# A helical minibinder on the strands of a Helicobacter OB domain

A phenylalanine lies on one strand of the target, a transport-associated OB type 1 domain-containing protein from Helicobacter. Its aromatic ring shares the site with a proline and several glutamates, so the surface offers both nonpolar and acidic partners.

Target sequence: MNQLIGEIVAIKEAEGIAFIKVQGEGFVLGVMTLRGGLGVGERVRASFKESDVMVAHKQSEKISARNKFLSPIFSITHNEVLARVKFEFCGGEISSLISYEACKELGIEVGEEFFWFVKSNEIILERLG

Starting minibinder, 86 residues: NNLREEAKEQVKRYKEFIEERLKEYPSFSKGMNALIKVAEGRKFKSKQEVYDFFKENVIDIVNSTKGVSEEEKKEFLDEILGDLEQ

Predicted structure:
């Protein structure tokens, strides 16, 4: 489970759907959720699964995800089926779980920068008090 | 809190060890620099946690770095793992 800390800086709500911007140290996340109760100024933890993180080559131009970041890879571990790819991101780490075949096809290398991205509706927010 | 301050200092020491070794082994710079940034942003509870984190990831980075001979990988690992034991 990937986790990032930030503060809510904007909320737009319509018909029970909220679009929330979370400002972290060096990044902004867009989060879409079906519930209210969160307010601007609140500190939150944004969580998302490793399996919901996709990876693309840095030369990919047409990725429509709201949460797309270019980050250096510092760890690749795999078996015959799966690969876990870890990125350094704003002093923390982000993990992606993809097929080993995709890892090989993308030419993923430690030390190189790749896009990672996650859909805004796959992010869960938790108030930090 | 004394243990957490000791851990922060250990991260600084390991960063210095790694940066010195990278002068002779620049092929590992990109991966090791990313690791150092992750470590600097992480709140470790003890020096043992710092050691475990660095040891595991240094081994992974070296083994995953392309374009480097097995001999150079072994040389770098032997040196840096020895540094981490200090």
């Amino acid at each position: 489970m990937n986790q990032l800390i930030g503060e809510i800086v904007a909320i737009k709500e319509a018909e029970g759907i909220a679009f929330i911007k979370v400002q972290g140290e060096g990044f902004v996340l867009g989060v879409m959720t079906l519930r209210g109760g969160l307010g601007v100024g609140e500190r939150v933890r944004a969580s998302f699964k490793e399996s919901d993180v996709m990876v693309a080559h840095k030369q990919s131009e047409k990725i429509s995800a709201r949460n797309k970041f270019l980050s250096p890879i510092f760890s690749i571990t795999h078996n015959e089926v799966l690969a876990r790819v870890k990125f350094e991101f704003c002093g923390g780490e982000i993990s992606s779980l993809i097929s080993y075949e995709a890892c090989k096809e993308l030419g993923i290398e430690v030390g190189e920068e790749f896009f990672w991205f996650v859909k805004s509706n796959e992010i869960i927010l938790e108030r930090l008090g | 809190n004394n243990l957490r301050e000791e851990a922060k200092e250990q991260v600084k020491r390991y960063k210095e060890f790694i940066e010195e070794r990278l002068k002779e082994y620049p092929s590992f710079s990109k991966g090791m620099n990313a690791l150092i940034k992750v470590a600097e942003g992480r709140k470790f509870k003890s020096k043992q946690e710092v050691y475990d984190f660095f040891k595991e990831n240094v081994i992974d980075i070296v083994n995953s770095t392309k374009g480097v001979s097995e001999e150079e990988k072994k040389e770098f690992l032997d040196e840096i793992l020895g540094d981490l034991e200090q």

The binder's second helix places Ala34 against the target's Pro72, Leu35 and Val38 against its Phe74, and Lys37 against its Glu88, while binder Lys30 forms a salt bridge with target Glu112. From the third helix, Ile61 and Ser64 meet the target's Val110, and in the following loop Lys66 rests on the target's Glu109.

All structures and binding effects here are computed rather than measured, and may be mistaken. Every mutation is made in the binder, and each mutant is built on and compared with the baseline, the best design so far.

## 1. Positions 31 and 37

With phenylalanine in place of Gly31 and histidine in place of Lys37, the binder is predicted to rank far below the baseline. Gly31 grazes the target's Phe74, Val110 and Gly111, and a ring may not fit where the helix passes so close. Histidine also offers target Glu88 less reach and charge than lysine. The mutant has no reliable bound structure, so both explanations are inferences.

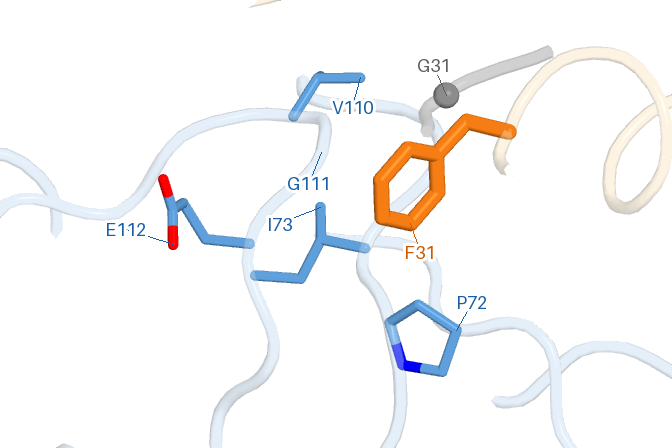
Phenylalanine in place of Gly31, with the old residue gray, the new one orange, and target residues including Val110 and Gly111 blue. These views use one predicted model apiece and draw its polar contacts as dashes; the discussion ignores those that don't recur across predictions.

## 2. Positions 30 and 34

Predicted binding strength with valine in place of Lys30 and glutamine in place of Ala34 is much lower than for the baseline. No dependable complex emerges. Valine cannot keep the salt bridge to target Glu112, and glutamine would bring a polar amide to the nonpolar ring of target Pro72.

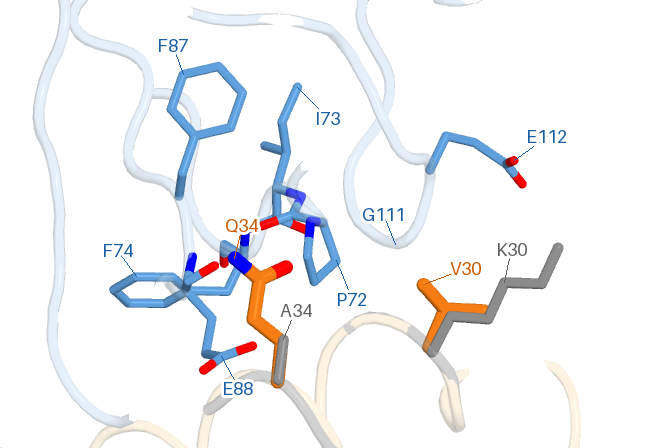
Valine in place of Lys30 and glutamine in place of Ala34, overlaid on the earlier pose near target Pro72 and Glu112.

## 3. Positions 34 and 35

Against the target, the mutant with threonine in place of Ala34 and tyrosine in place of Leu35 is expected to perform worse than the baseline. The original residues touch target Pro72 and Phe74, respectively, but their replacements cannot be placed with confidence. Threonine is a poorer helix former than alanine, and tyrosine may crowd the target's ring.

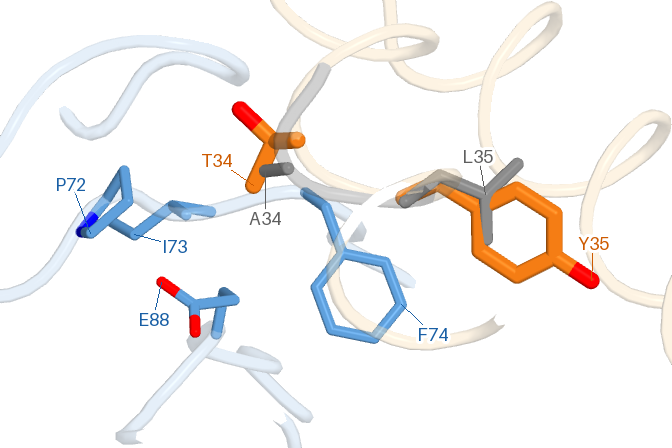
Threonine in place of Ala34 and tyrosine in place of Leu35, beside target Pro72 and Phe74.

## 4. Positions 31, 38, 42 and 61

Introduce serine in place of both Gly31 and Val38, lysine in place of Arg42 and leucine in place of Ile61, and predicted binding declines steeply. The docking becomes uncertain. Val38 covers the target's Phe74, Glu88 and Glu93, so a small polar serine plausibly sacrifices useful packing, although the other mutations may contribute.

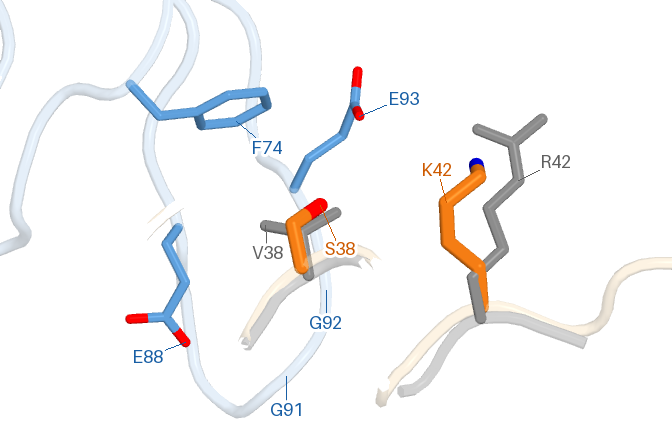
Serine in place of Val38 and lysine in place of Arg42, overlaid on the earlier pose near target Phe74 and Gly91.

## 5. Positions 34 and 37

Put simply, lysine in place of Ala34 and arginine in place of Lys37 are predicted to make the binder stick far less tightly. No clear binding mode remains. Although positive charge might suit target Glu88, position 34 faces target Pro72, where burying a charged group is probably costly.

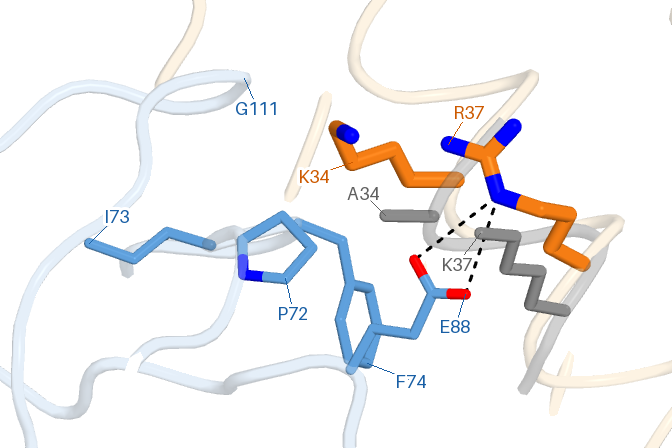
Lysine in place of Ala34 and arginine in place of Lys37, beside target Pro72 and Glu88.

## 6. Positions 17 and 34

With leucine in place of both Phe17 and Ala34, the binder is predicted to rank above the baseline. Where alanine touches only the target's Pro72, Leu34 also reaches its Phe74 and Glu88. Covering more nonpolar surface is a likely benefit. Position 17 has no lasting target contact with either residue, but could act through the fold.

Elsewhere, binder Lys37 gains a salt bridge with target Glu88, Asp60 meets target Thr77, and Ile61 moves from the target's Val110 to its Phe74. This mutant becomes the baseline.

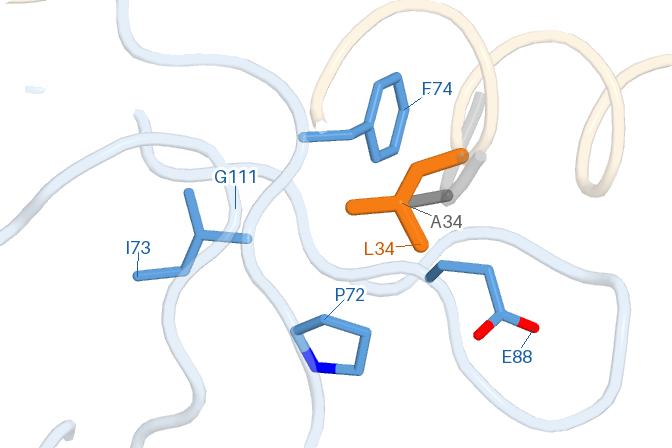
Leucine in place of Ala34, beside target Pro72, Phe74 and Glu88.

## 7. Positions 34 and 37

Computed binding strength with asparagine in place of Leu34 and glutamate in place of Lys37 is far lower than for the baseline. The mutant finds no convincing orientation. Asparagine would put a polar group on target Pro72 and Phe74, while glutamate would turn the attraction to target Glu88 into repulsion.

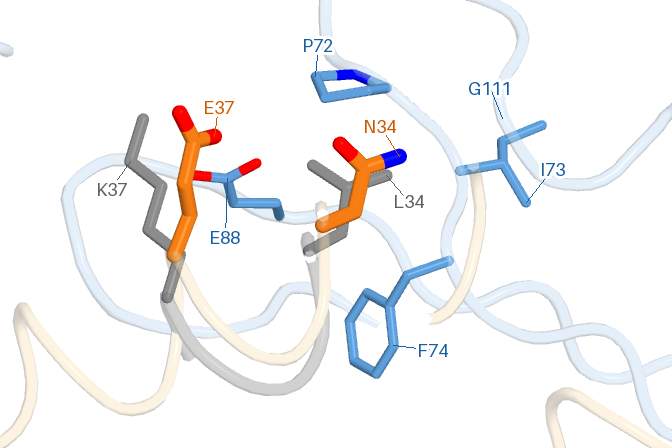
Asparagine in place of Leu34 and glutamate in place of Lys37, beside target Phe74 and Glu88.

## 8. Positions 38 and 60

Against the target, the mutant with tyrosine in place of both Val38 and Asp60 is predicted to perform much worse than the baseline. Val38 fits against target Phe74, Glu88 and Gly92, and Asp60 against target Thr77. Either space may be too small for an aromatic ring, though no trustworthy structure confirms a clash.

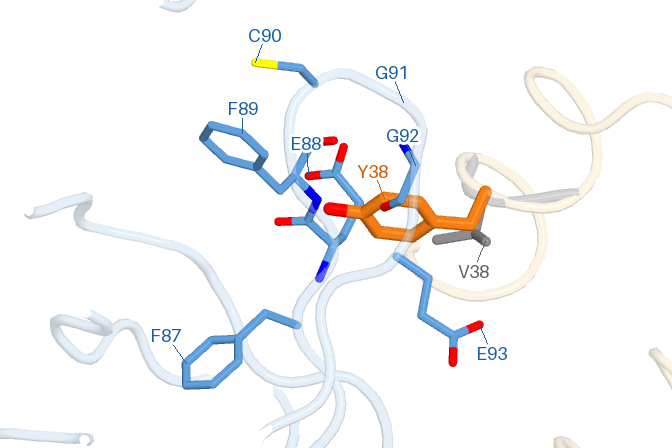
Tyrosine in place of Val38, overlaid on the earlier pose near target Glu88 and Gly92.

## 9. Positions 30, 38, 57 and 66

Introduce histidine in place of Lys30, alanine in place of Val38, threonine in place of Asn57 and glutamine in place of Lys66, and modelled binding falls sharply. The new contacts are unresolved. The binder gives up positive charges beside target Glu112 and Glu109, and alanine probably leaves target Phe74 less well covered.

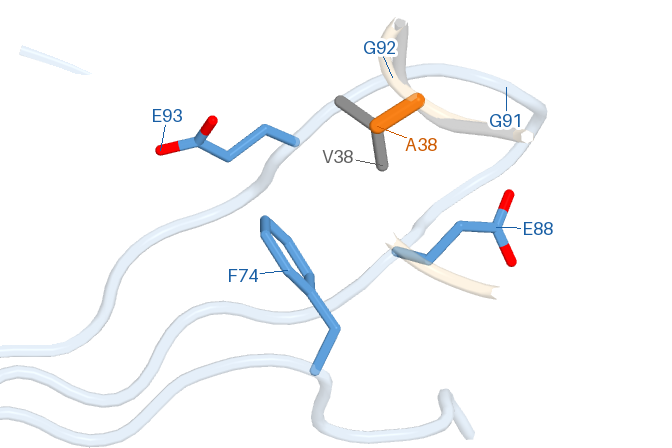
Alanine in place of Val38, overlaid on the earlier pose near target Phe74, Glu88 and Gly92.

## 10. Positions 34, 37, 42 and 53

Tyrosine in place of Leu34, asparagine in place of Lys37, lysine in place of Arg42 and aspartate in place of Phe53 are expected to loosen the binder's hold greatly. Without a reliable complex, several causes remain possible. Tyrosine may overfill leucine's space, asparagine forfeits the salt bridge to target Glu88, and aspartate brings a like charge near target Glu93.

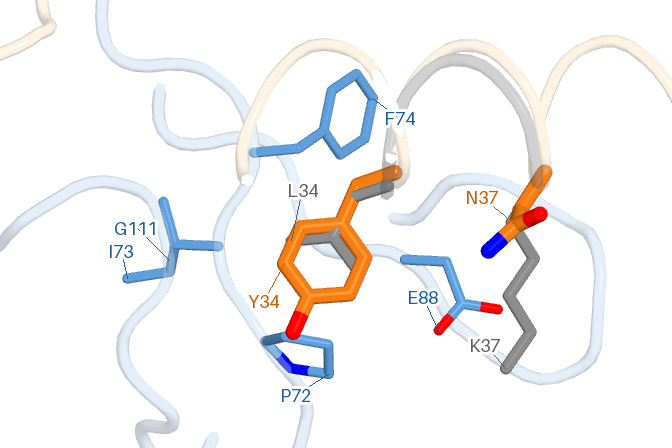
Tyrosine in place of Leu34 and asparagine in place of Lys37, beside target Pro72, Phe74 and Glu88.

## 11. Positions 34, 37, 60 and 64

With phenylalanine in place of Leu34, valine in place of Lys37, glutamate in place of Asp60 and histidine in place of Ser64, the binder is predicted to rank far below the baseline. Its placement is uncertain. Phenylalanine is hydrophobic, but its flat ring may fit target Pro72 and Phe74 less well than leucine does, and valine has no charge to pair with target Glu88.

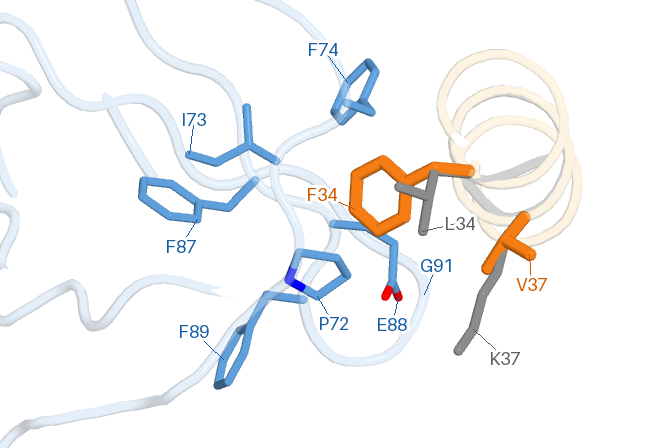
Phenylalanine in place of Leu34 and valine in place of Lys37, overlaid on the earlier pose near target Phe74 and Glu88.

## 12. Positions 34 and 66

Predicted binding strength with valine in place of Leu34 and glutamate in place of Lys66 is much lower than for the baseline. No well-defined interface results. Valine may be too short to span the target's Pro72, Phe74 and Glu88, and the new glutamate could repel the target's Glu109.

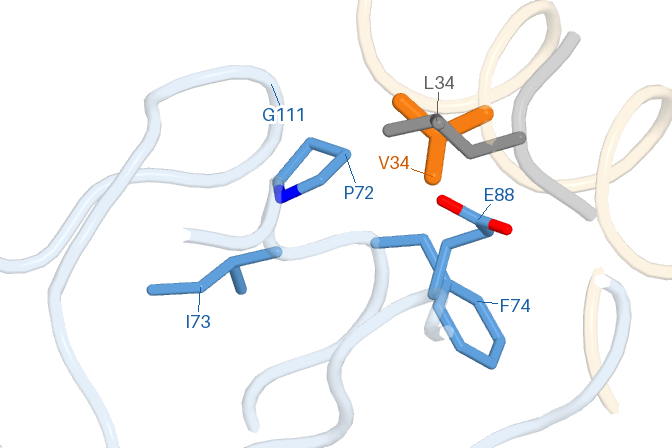
Valine in place of Leu34, beside target Pro72, Phe74 and Glu88.

## 13. Positions 28 and 64

Against the target, the mutant with leucine in place of Phe28 and isoleucine in place of Ser64 is predicted to perform better than the baseline. Ile64 lies against target Ile76, as serine does, and binder Lys66 gains a salt bridge with target Glu109. Position 28 makes no persistent target contact in either form, and the contacts do not reveal which mutation helps. Both pass into the new baseline.

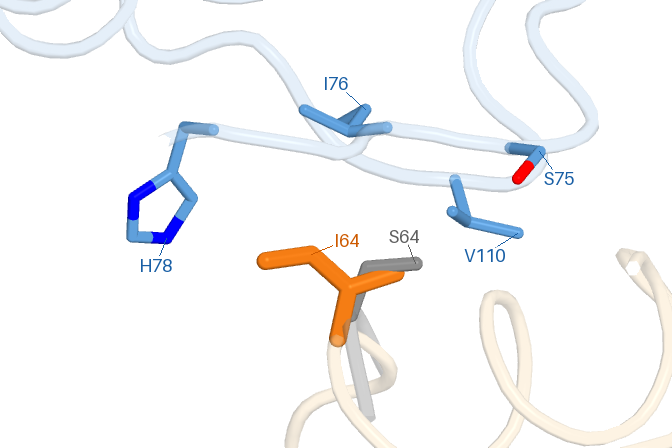
Isoleucine in place of Ser64, beside target Ile76 and Val110.

## 14. Positions 47 and 64

Introduce glutamate in place of Lys47 and serine in place of Ile64, and predicted binding stays about the same. Position 47 does not engage the target. Ser64 keeps the contact with target Ile76 and adds a hydrogen bond to its backbone, perhaps offsetting the lost nonpolar surface. Isoleucine thus seems dispensable, which hints that Leu28 contributes to the preceding gain. The baseline is unchanged.

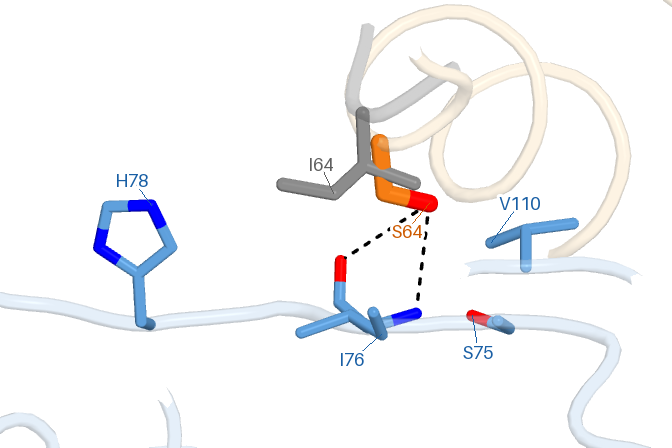
Serine in place of Ile64, beside target Ser75 and Ile76.

## 15. Positions 30 and 41

Put simply, glutamine in place of Lys30 and glutamate in place of Gly41 are predicted to make the binder stick far less tightly. The bound arrangement is unclear. Neutral glutamine cannot reproduce the salt bridge to target Glu112, and Gly41, which skims target Gly91, may leave little room for a charged side chain.

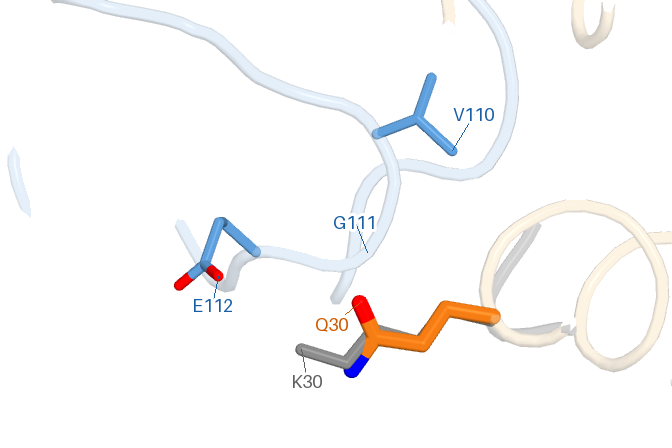
Glutamine in place of Lys30, beside target Gly111 and Glu112.

## 16. Positions 30 and 34

With proline in place of Lys30 and phenylalanine in place of Leu34, the binder is expected to rank far below the baseline. It cannot be docked reliably. Proline removes the charge facing target Glu112 and, lacking a backbone amide hydrogen, may disturb the second helix. Phenylalanine may again be too bulky.

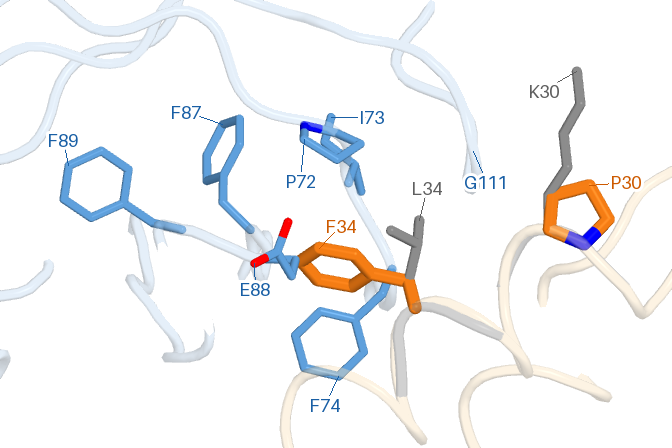
Proline in place of Lys30 and phenylalanine in place of Leu34, overlaid on the earlier pose near target Pro72, Phe74 and Gly111.

## 17. Positions 53 and 57

Computed binding strength with leucine in place of Phe53 and glutamine in place of Asn57 is far lower than for the baseline. Phe53 only brushes target Glu93, whereas Asn57 hydrogen-bonds to target Lys86. Glutamine's extra methylene may misalign that bond, or leucine may alter the helix packing. With no credible complex, the size of the loss remains unexplained.

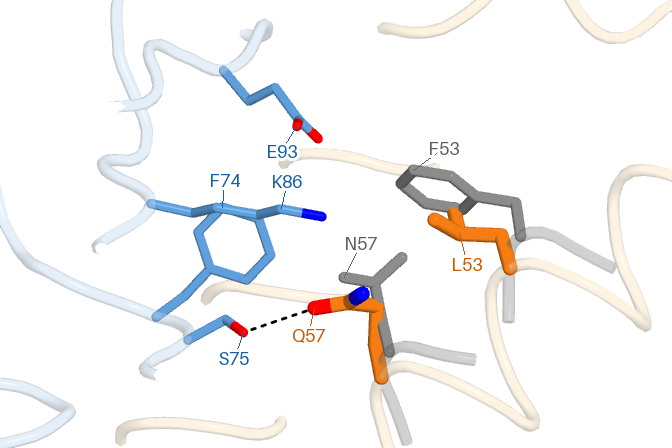
Leucine in place of Phe53 and glutamine in place of Asn57, beside target Lys86 and Glu93.

## 18. Positions 53, 61, 64 and 78

Against the target, the mutant with tyrosine in place of Phe53, threonine in place of Ile61, serine in place of Ile64 and lysine in place of Asp78 is predicted to perform better than the baseline. Tyr53 turns a glancing contact with target Glu93 into a hydrogen bond. Thr61 trades packing against target Phe74 and Ser75 for a hydrogen bond to the Phe74 backbone, and Ser64 bonds to the backbone of target Ile76 while still resting against that residue.

Small hydroxyl side chains plausibly suit this strand because they can satisfy its exposed backbone groups, though no mutation can be credited alone. Position 78 has no steady target contact. Binder Val38 regains contact with target Glu93, while Lys66 loses its salt bridge to target Glu109. All four mutations are kept.

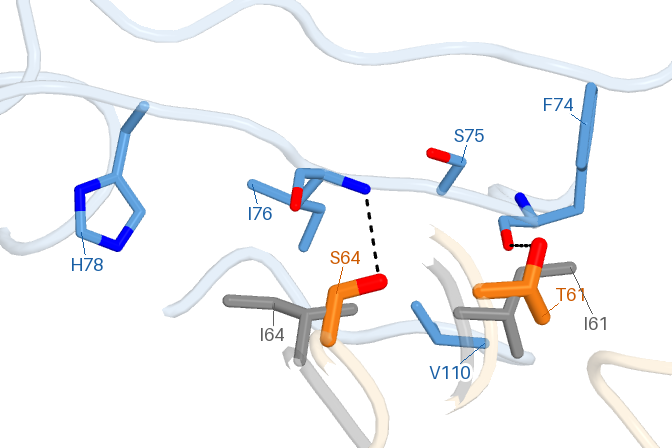
Threonine in place of Ile61 and serine in place of Ile64, beside target Phe74, Ser75 and Ile76.

## The resulting design

Mutant 18 is the best design overall, with a confidently modelled interface and a predicted ranking far above the start. It differs from the starting binder by Leu17, Leu28, Leu34, Tyr53, Thr61 and Lys78, position 64 having returned to serine.

Final sequence: NNLREEAKEQVKRYKELIEERLKEYPSLSKGMNLLIKVAEGRKFKSKQEVYDYFKENVIDTVNSTKGVSEEEKKEFLKEILGDLEQ

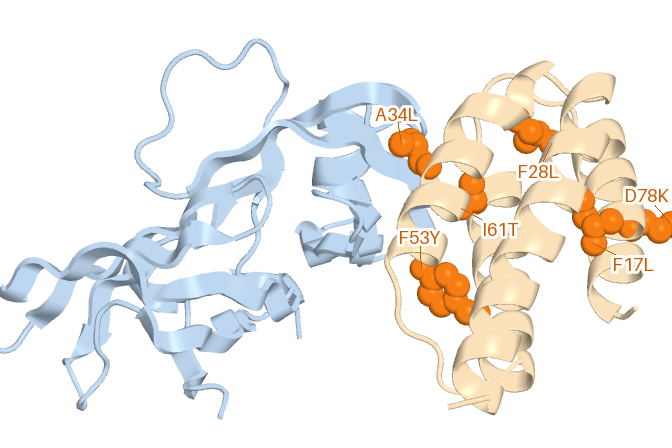
The final complex, with the target pale blue, the binder pale orange, and side chains that differ from the start as orange spheres.

## What the target asks of a binder

Because every mutant carries several mutations, the preferences at single positions are inferred. The predictions favor an aliphatic cluster on the binder's second helix, with Leu34, Leu35 and Val38 around the target's Phe74. Beside it they favor positive charge, with Lys30 and Lys37 paired to the target's Glu112 and Glu88. Binder Lys66 stays beside target Glu109, although a salt bridge there appears optional.

On the third helix, the predictions favor hydrogen-bonding side chains: Tyr53 for target Glu93, Asn57 for target Lys86, and Thr61 and Ser64 for the backbone of the target strand.

They disfavor designs that remove or reverse the interface lysines' charges, enlarge the binder's Gly31 or Gly41, or exchange Leu34 or Val38 for a smaller, polar or aromatic residue.